# Fitting a minibinder to a strand edge and a mixed helical surface

An exposed beta strand offers backbone hydrogen bonds to any partner that can line up with it. At this site, the strand lies beside helices that mix greasy and charged side chains, so a binder has to pair with the backbone, cover the hydrophobic patches and accommodate the polar groups all at once.

The target is a FAS1-like dehydratase domain-containing protein from Sporosarcina: MKTSTESIVFTKEDVLQYCEAIGEENKLYTCGDYAKSHGFQTIPLPSTMPLIMYRLFTIPWEHDGGVMIHRKQECSTFRRMFIDEEYTGDITLTNVVSRKSYTFREETLSIYDKSGELCFQGTSHLVVGDTT

The starting design is a 68-residue minibinder: LSARARRLYIKLLRSLHRLQEEEEEEKEKKGKNKNKPIKVSVDLKEIGGSFFFSRPYFLALLDSILSR

Structure prediction before any mutation:
Amino acid sequence: MKTSTESIVFTKEDVLQYCEAIGEENKLYTCGDYAKSHGFQTIPLPSTMPLIMYRLFTIPWEHDGGVMIHRKQECSTFRRMFIDEEYTGDITLTNVVSRKSYTFREETLSIYDKSGELCFQGTSHLVVGDTT
Amino acid sequence: LSARARRLYIKLLRSLHRLQEEEEEEKEKKGKNKNKPIKVSVDLKEIGGSFFFSRPYFLALLDSILSR
């Protein structure tokens, strides 16, 4: 089961806000000239920032009133991502294991560049409980 | 939004970020295959325990990290 495809462009301002939030001070992420002097085409995204794309999706397998525990987060980086580039992505329901009173769920965010190459995957391990 | 939930998720993102930086550094030093993806994971119990949330609450947490 999969969401609709969404698109995103990360800006330099997005990266600055993210870095401030996580306490990253490396000029690689804040200065384009510095990034270029280190061999990058422009400012790269911080490695875990692509997870923020998750906020754009409507989750079709979700029902009202569900309560979740986020148990574990996995991230896989295949290709480096950059500011001011268009990316597309989806979320897939990759595993479901039901127990008596709760369900273990794995949801995988996949992000692709404009050539269709996979850049990033984030798998969230969730426990969804019945609170009644 | 709870300040505790926000701190947990910022800690999660920071932990994943640091782990990936360490893996990238190790890969560069050892000359590992550049075609392999860099994989990292964090168990939320290891960084501060579990937190109950709803989907809309989780999305609001992500929005709060970026002011968009």

Its two helices rest against the target, while a short strand pairs with the target's edge. Each step mutates the best design so far, the parent. All structures and binding effects come from a computer model's assessment of the interface, not from experiments.

## 1. Lys29 to Arg, Leu59 to Met

Predicted binding is stronger, and this design becomes the parent. Binder position 29 makes no steady contact with either side chain. In the second helix, Leu59 touches target Tyr54, while the longer, flexible Met also reaches target Arg55 and Ile59. That wider coverage is the likelier explanation, though neither mutation is tested alone.

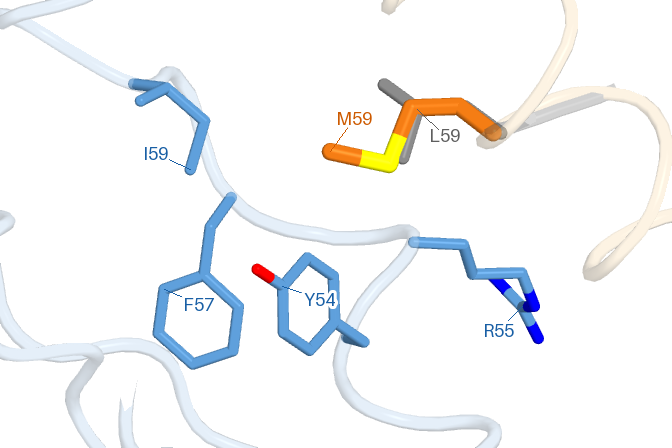
Leu59 to Met beside target Tyr54, Arg55, Phe57 and Ile59, with the old side chain gray, the new one orange and the target's residues blue. In every panel, a dashed line is a polar contact in that particular model; some don't hold up in repeat predictions, and the text doesn't count them.

## 2. Gln20 to His, Phe53 to Met

Predicted affinity rises, and both mutations carry forward into the new parent. Like Gln, His20 rests against target Ser47 and hydrogen-bonds to Thr77. Met53 keeps Phe's backbone pairing and packing with target Met68. Nearby, binder Phe52 regains a contact with target Val67, but such small differences do not clearly explain the gain.

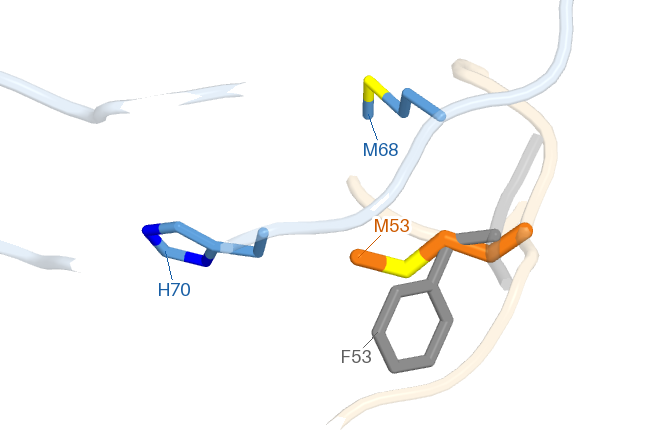
Phe53 to Met near target Met68 and His70.

## 3. Ser54 to Ala, Arg55 to Met

Predicted binding is about the same, so the parent stays. Position 54 only grazes the target. Binder Arg55 gives up salt bridges to target Glu62 and Glu107 and a hydrogen bond to Tyr54. Met instead nestles among target Tyr54, Met68, Ser124 and Leu126 and pairs with the Met68 backbone, which may compensate.

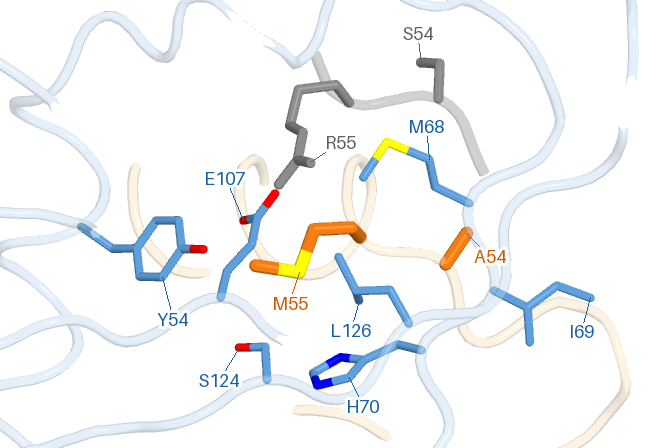
Arg55 to Met and Ser54 to Ala, with the old binder laid onto the new pose, near target Tyr54, Met68, His70 and Leu126.

## 4. Leu44 to Val, Arg55 to Met

This pair is predicted to bind more weakly and is dropped. The shorter Val44 keeps its backbone bond to target Arg71 but no longer reaches Lys72. Met55 again lacks the salt bridges, this time without the new contacts of step 3. Either loss could contribute.

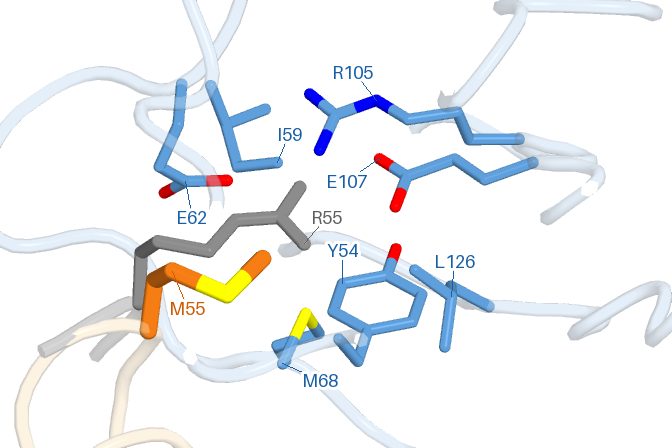
Arg55 to Met among target Tyr54, Ile59, Glu62, Met68 and Glu107.

## 5. Lys39 to Arg, Lys45 to Ser

The score hardly moves, and the parent is retained. Arg39 leans on target Ser76 a little more than Lys does, while position 45 only brushes target Arg71 either way. Both positions look peripheral.

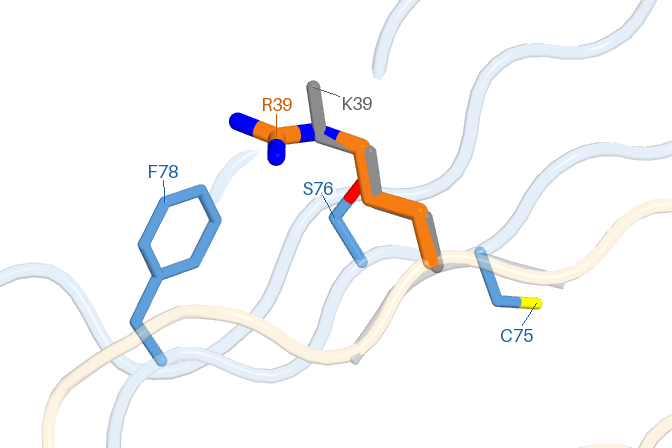
Lys39 to Arg beside target Cys75, Ser76 and Phe78.

## 6. Lys39 to Arg, Ser54 to Ala

Predicted affinity holds level, and neither mutation is kept. Arg39 skims the target around Ser76, and Ala54 skims target Val67 through His70. With so little contact before or after, there seems little to gain or lose.

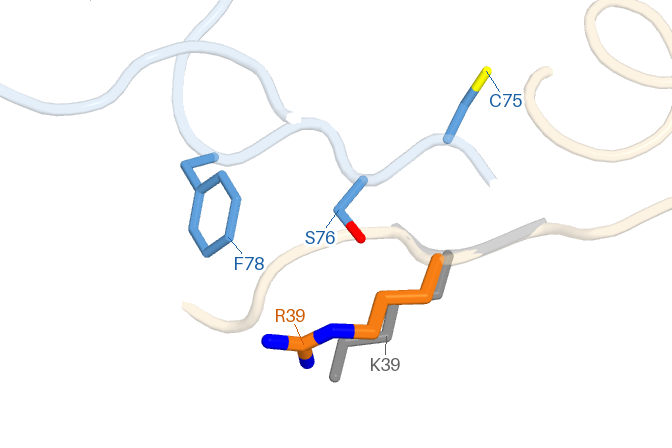
Lys39 to Arg near target Cys75, Ser76 and Phe78.

## 7. Leu13 to Phe, Ser50 to Arg

The model sees no real difference in binding, so the parent stands. Phe13 keeps Leu's contacts with target Tyr18 and Leu51 and adds Ile52. Where Ser50 hardly touches, Arg lies against target Ile69 and Arg71 and hydrogen-bonds to the latter's backbone. It also brings two positive charges together, possibly offsetting the added contact.

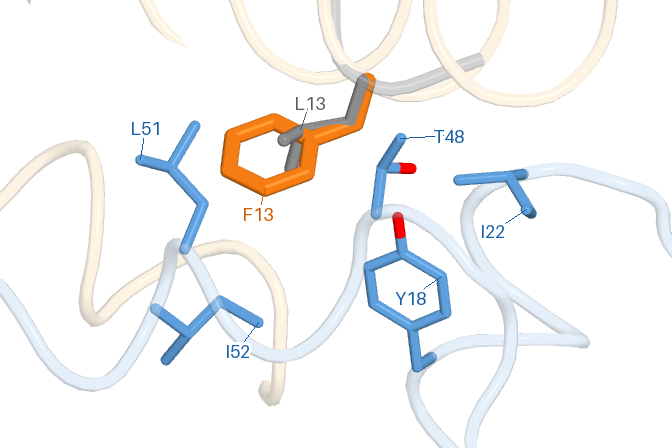
Leu13 to Phe among target Tyr18, Thr48, Leu51 and Ile52.

## 8. Leu16 to Asn, His17 to Ile

Predicted affinity falls, and the pair is discarded. Binder His17 fits against target Ile22, Tyr29 and Pro46 while hydrogen-bonding to Glu24 and Ser47. Ile has no polar side-chain atoms and touches only target Thr48. Asn16 gains a bond to the target Gln73 backbone but puts a polar group where Leu supplied hydrophobic packing. Both changes are plausible costs.

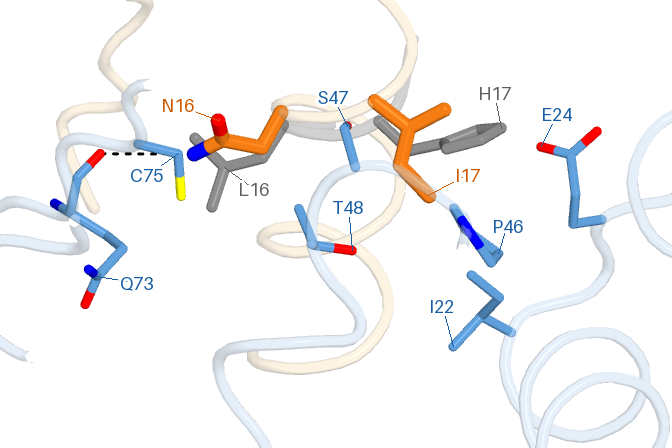
His17 to Ile and Leu16 to Asn near target Glu24, Ser47, Thr48, Gln73 and Cys75.

## 9. Ser41 to Asn, Arg55 to Ile

The variant is inferior by the score and is set aside. Asn41 touches target Glu74 just as Ser does. Ile55 still meets target Glu62 and Met68, but loses the salt bridges and the Tyr54 hydrogen bond with nothing in exchange, making it the likelier cause.

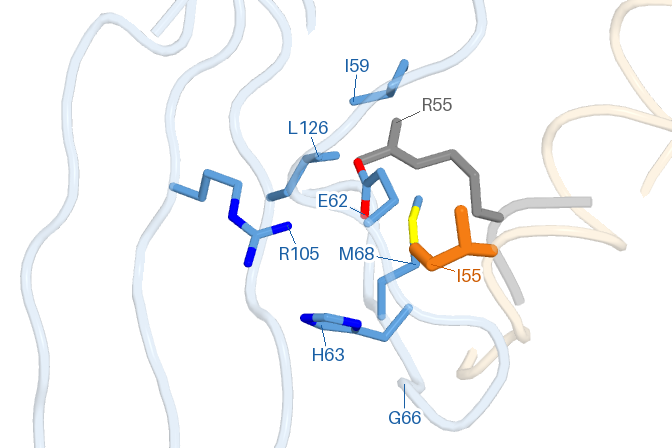
Arg55 to Ile near target Ile59, Glu62, Met68 and Arg105.

## 10. His17 to Lys, Leu66 to Asp

Predicted binding is weaker, leaving the parent in place. Lys17 forms a salt bridge with target Glu24 but loses the ring's packing and the Ser47 bond. Asp66 pairs with target Arg55, yet abandons Tyr18 and sits near the negative Asp14. The new salt bridges apparently cannot repay these costs.

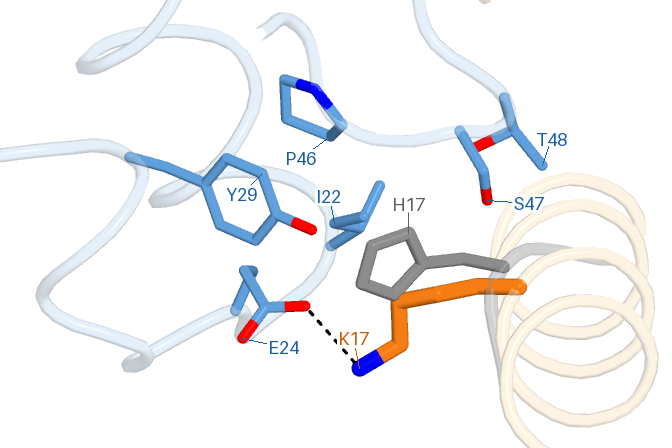
His17 to Lys among target Ile22, Glu24, Tyr29, Pro46 and Ser47.

## 11. Leu13 to Phe, Ile65 to Met

Predicted affinity is essentially unchanged, and so is the parent. Phe13 again adds target Ile52, and Met65 covers target Tyr18 and Ile52 as Ile does. This patch seems to accept different hydrophobic shapes without rewarding extra bulk.

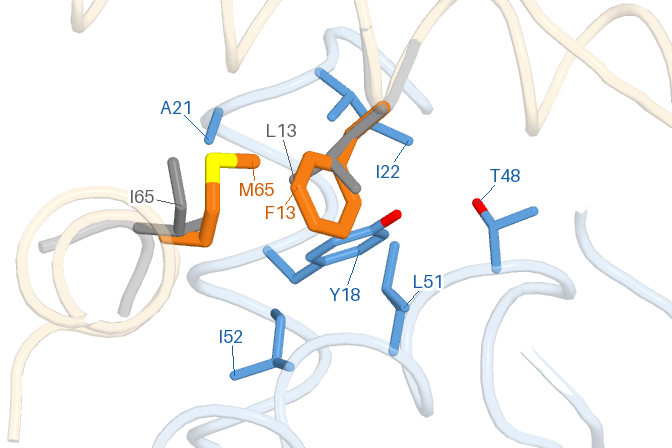
Leu13 to Phe and Ile65 to Met around target Tyr18, Leu51 and Ile52.

## 12. Ile38 to His, Ser50 to His

The model predicts weaker binding, so neither mutation survives. His38 preserves the backbone bond to target Thr77, and His50 adds contact with target Ile69 and Arg71, although binder Phe52 slips off target Val67. The contacts give no clear explanation. Losing Ile, whose branched side chain suits a strand, may matter.

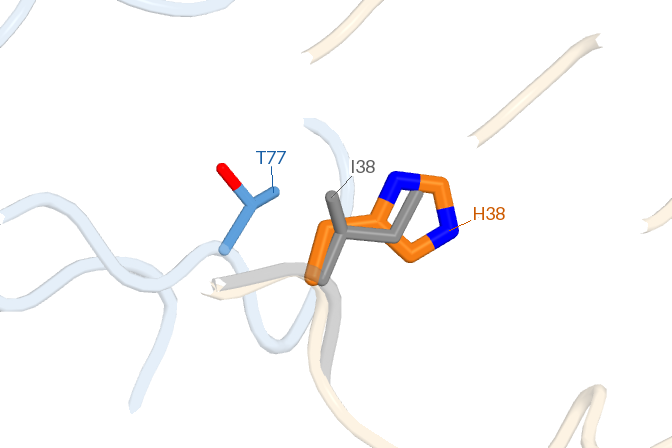
Ile38 to His beside target Thr77.

## 13. Leu12 to Lys, Leu16 to Trp

Predicted affinity falls sharply, and the parent remains. Lys12 loses Leu's contact with target Gln73. Trp16 keeps Leu's contacts with target Thr48, Gln73 and Cys75 and reaches Leu51, but binder Tyr9 loses its packing and hydrogen bond with target His70. The large ring may unseat the first helix, though Lys12 could share the blame.

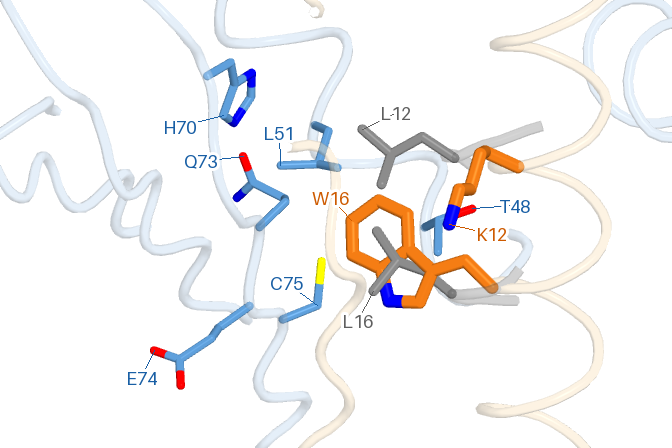
Leu16 to Trp and Leu12 to Lys near target Thr48, Leu51, His70, Gln73 and Cys75.

## 14. Arg18 to Ala, Val40 to Leu

This design is predicted to bind more weakly and is not kept. Binder position 18 has no steady contact before or after, and Leu40 retains the backbone bond to target Cys75. Binder His20 loses its bond to target Thr77, but that also happens in step 6 without penalty, so the cause is unclear.

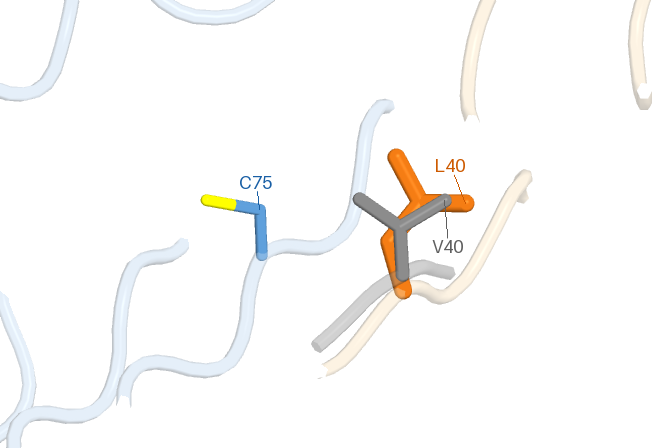
Val40 to Leu beside target Cys75.

## 15. Arg18 to Lys, Phe58 to Tyr

By the score this is a tie, and the parent continues. Lys18, like Arg, has no lasting target contact. Tyr58 meets target Tyr54, Met68 and His70 as Phe does, and its added hydroxyl finds no hydrogen-bond partner on the target.

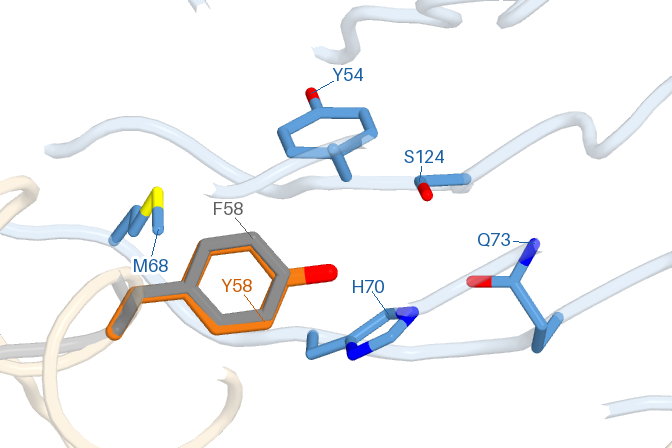
Phe58 to Tyr among target Tyr54, Met68 and His70.

## 16. His17 to Asn, Glu24 to Gln

Predicted binding stays about level, and the pair is not adopted. Asn17 loses contact with target Tyr29 and Pro46 but keeps Ile22 and the hydrogen bonds to Glu24 and Ser47. That may be why it is tolerated when the Ile and Lys variants are not. Binder Gln24 gives up a salt bridge to target Arg80 at no evident cost.

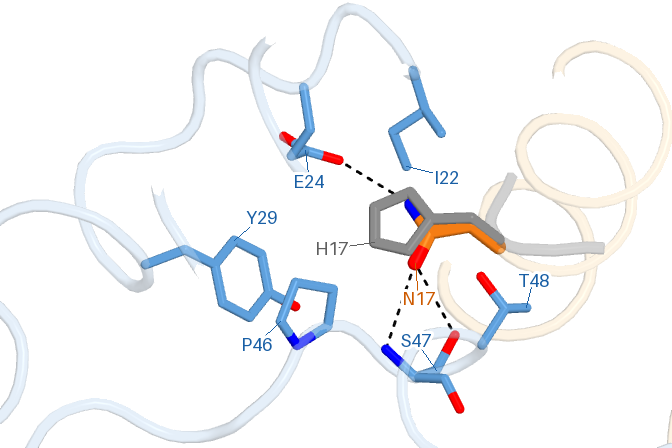
His17 to Asn near target Ile22, Glu24, Tyr29 and Ser47.

## 17. Pro37 to Tyr, Arg55 to Glu

Predicted affinity drops, and the mutations are left behind. Tyr37 touches target Phe78 as Pro does. Glu55 still hydrogen-bonds to target Tyr54, but loses the salt bridges and places a negative charge near target Glu107, a likely source of repulsion.

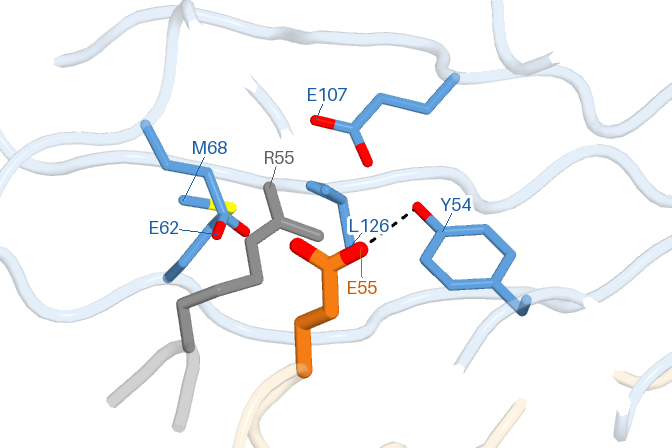
Arg55 to Glu, with the old binder laid onto the new pose, near target Tyr54, Glu62, Met68 and Glu107.

## What this target wants

The best design comes from step 2 and carries Lys29 to Arg, Leu59 to Met, Gln20 to His and Phe53 to Met. It is superior to the start by the score, and its interface is predicted with confidence.

Final sequence: LSARARRLYIKLLRSLHRLHEEEEEEKERKGKNKNKPIKVSVDLKEIGGSFFMSRPYFMALLDSILSR

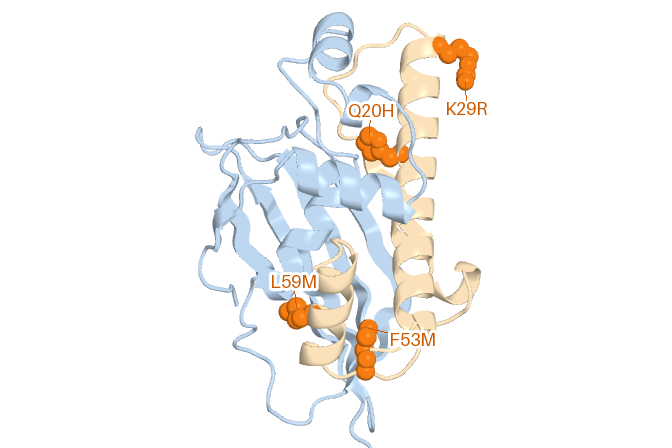
The final complex, with the target pale blue, the binder pale orange and side chains that differ from the start as orange spheres.

The predictions favor a binder that pairs its backbone with the target's edge through Ile38, Val40, Val42, Leu44 and Met53. Side chains may matter here too, since variants at 38, 40 and 44 score lower even with the pairing intact.

In the first helix, they favor keeping Tyr9 against target His70, leucines at 12 and 16, and His20 by target Thr77. Position 17 appears to need a compact polar side chain, His or Asn, that can reach target Glu24 and Ser47. Binder positions 13, 65 and 66 suit hydrophobic residues over the patch around target Tyr18 and Ile52, while an aromatic at 58 and Met at 59 cover target Tyr54. Arg is the most dependable choice at binder position 55, facing target Glu62 and Glu107.

The modelled results argue against negative charge at binder positions 55 and 66, Ile or Lys at 17, and above all Lys12 combined with Trp16. Because every mutation arrives with a partner, these individual preferences remain inferences.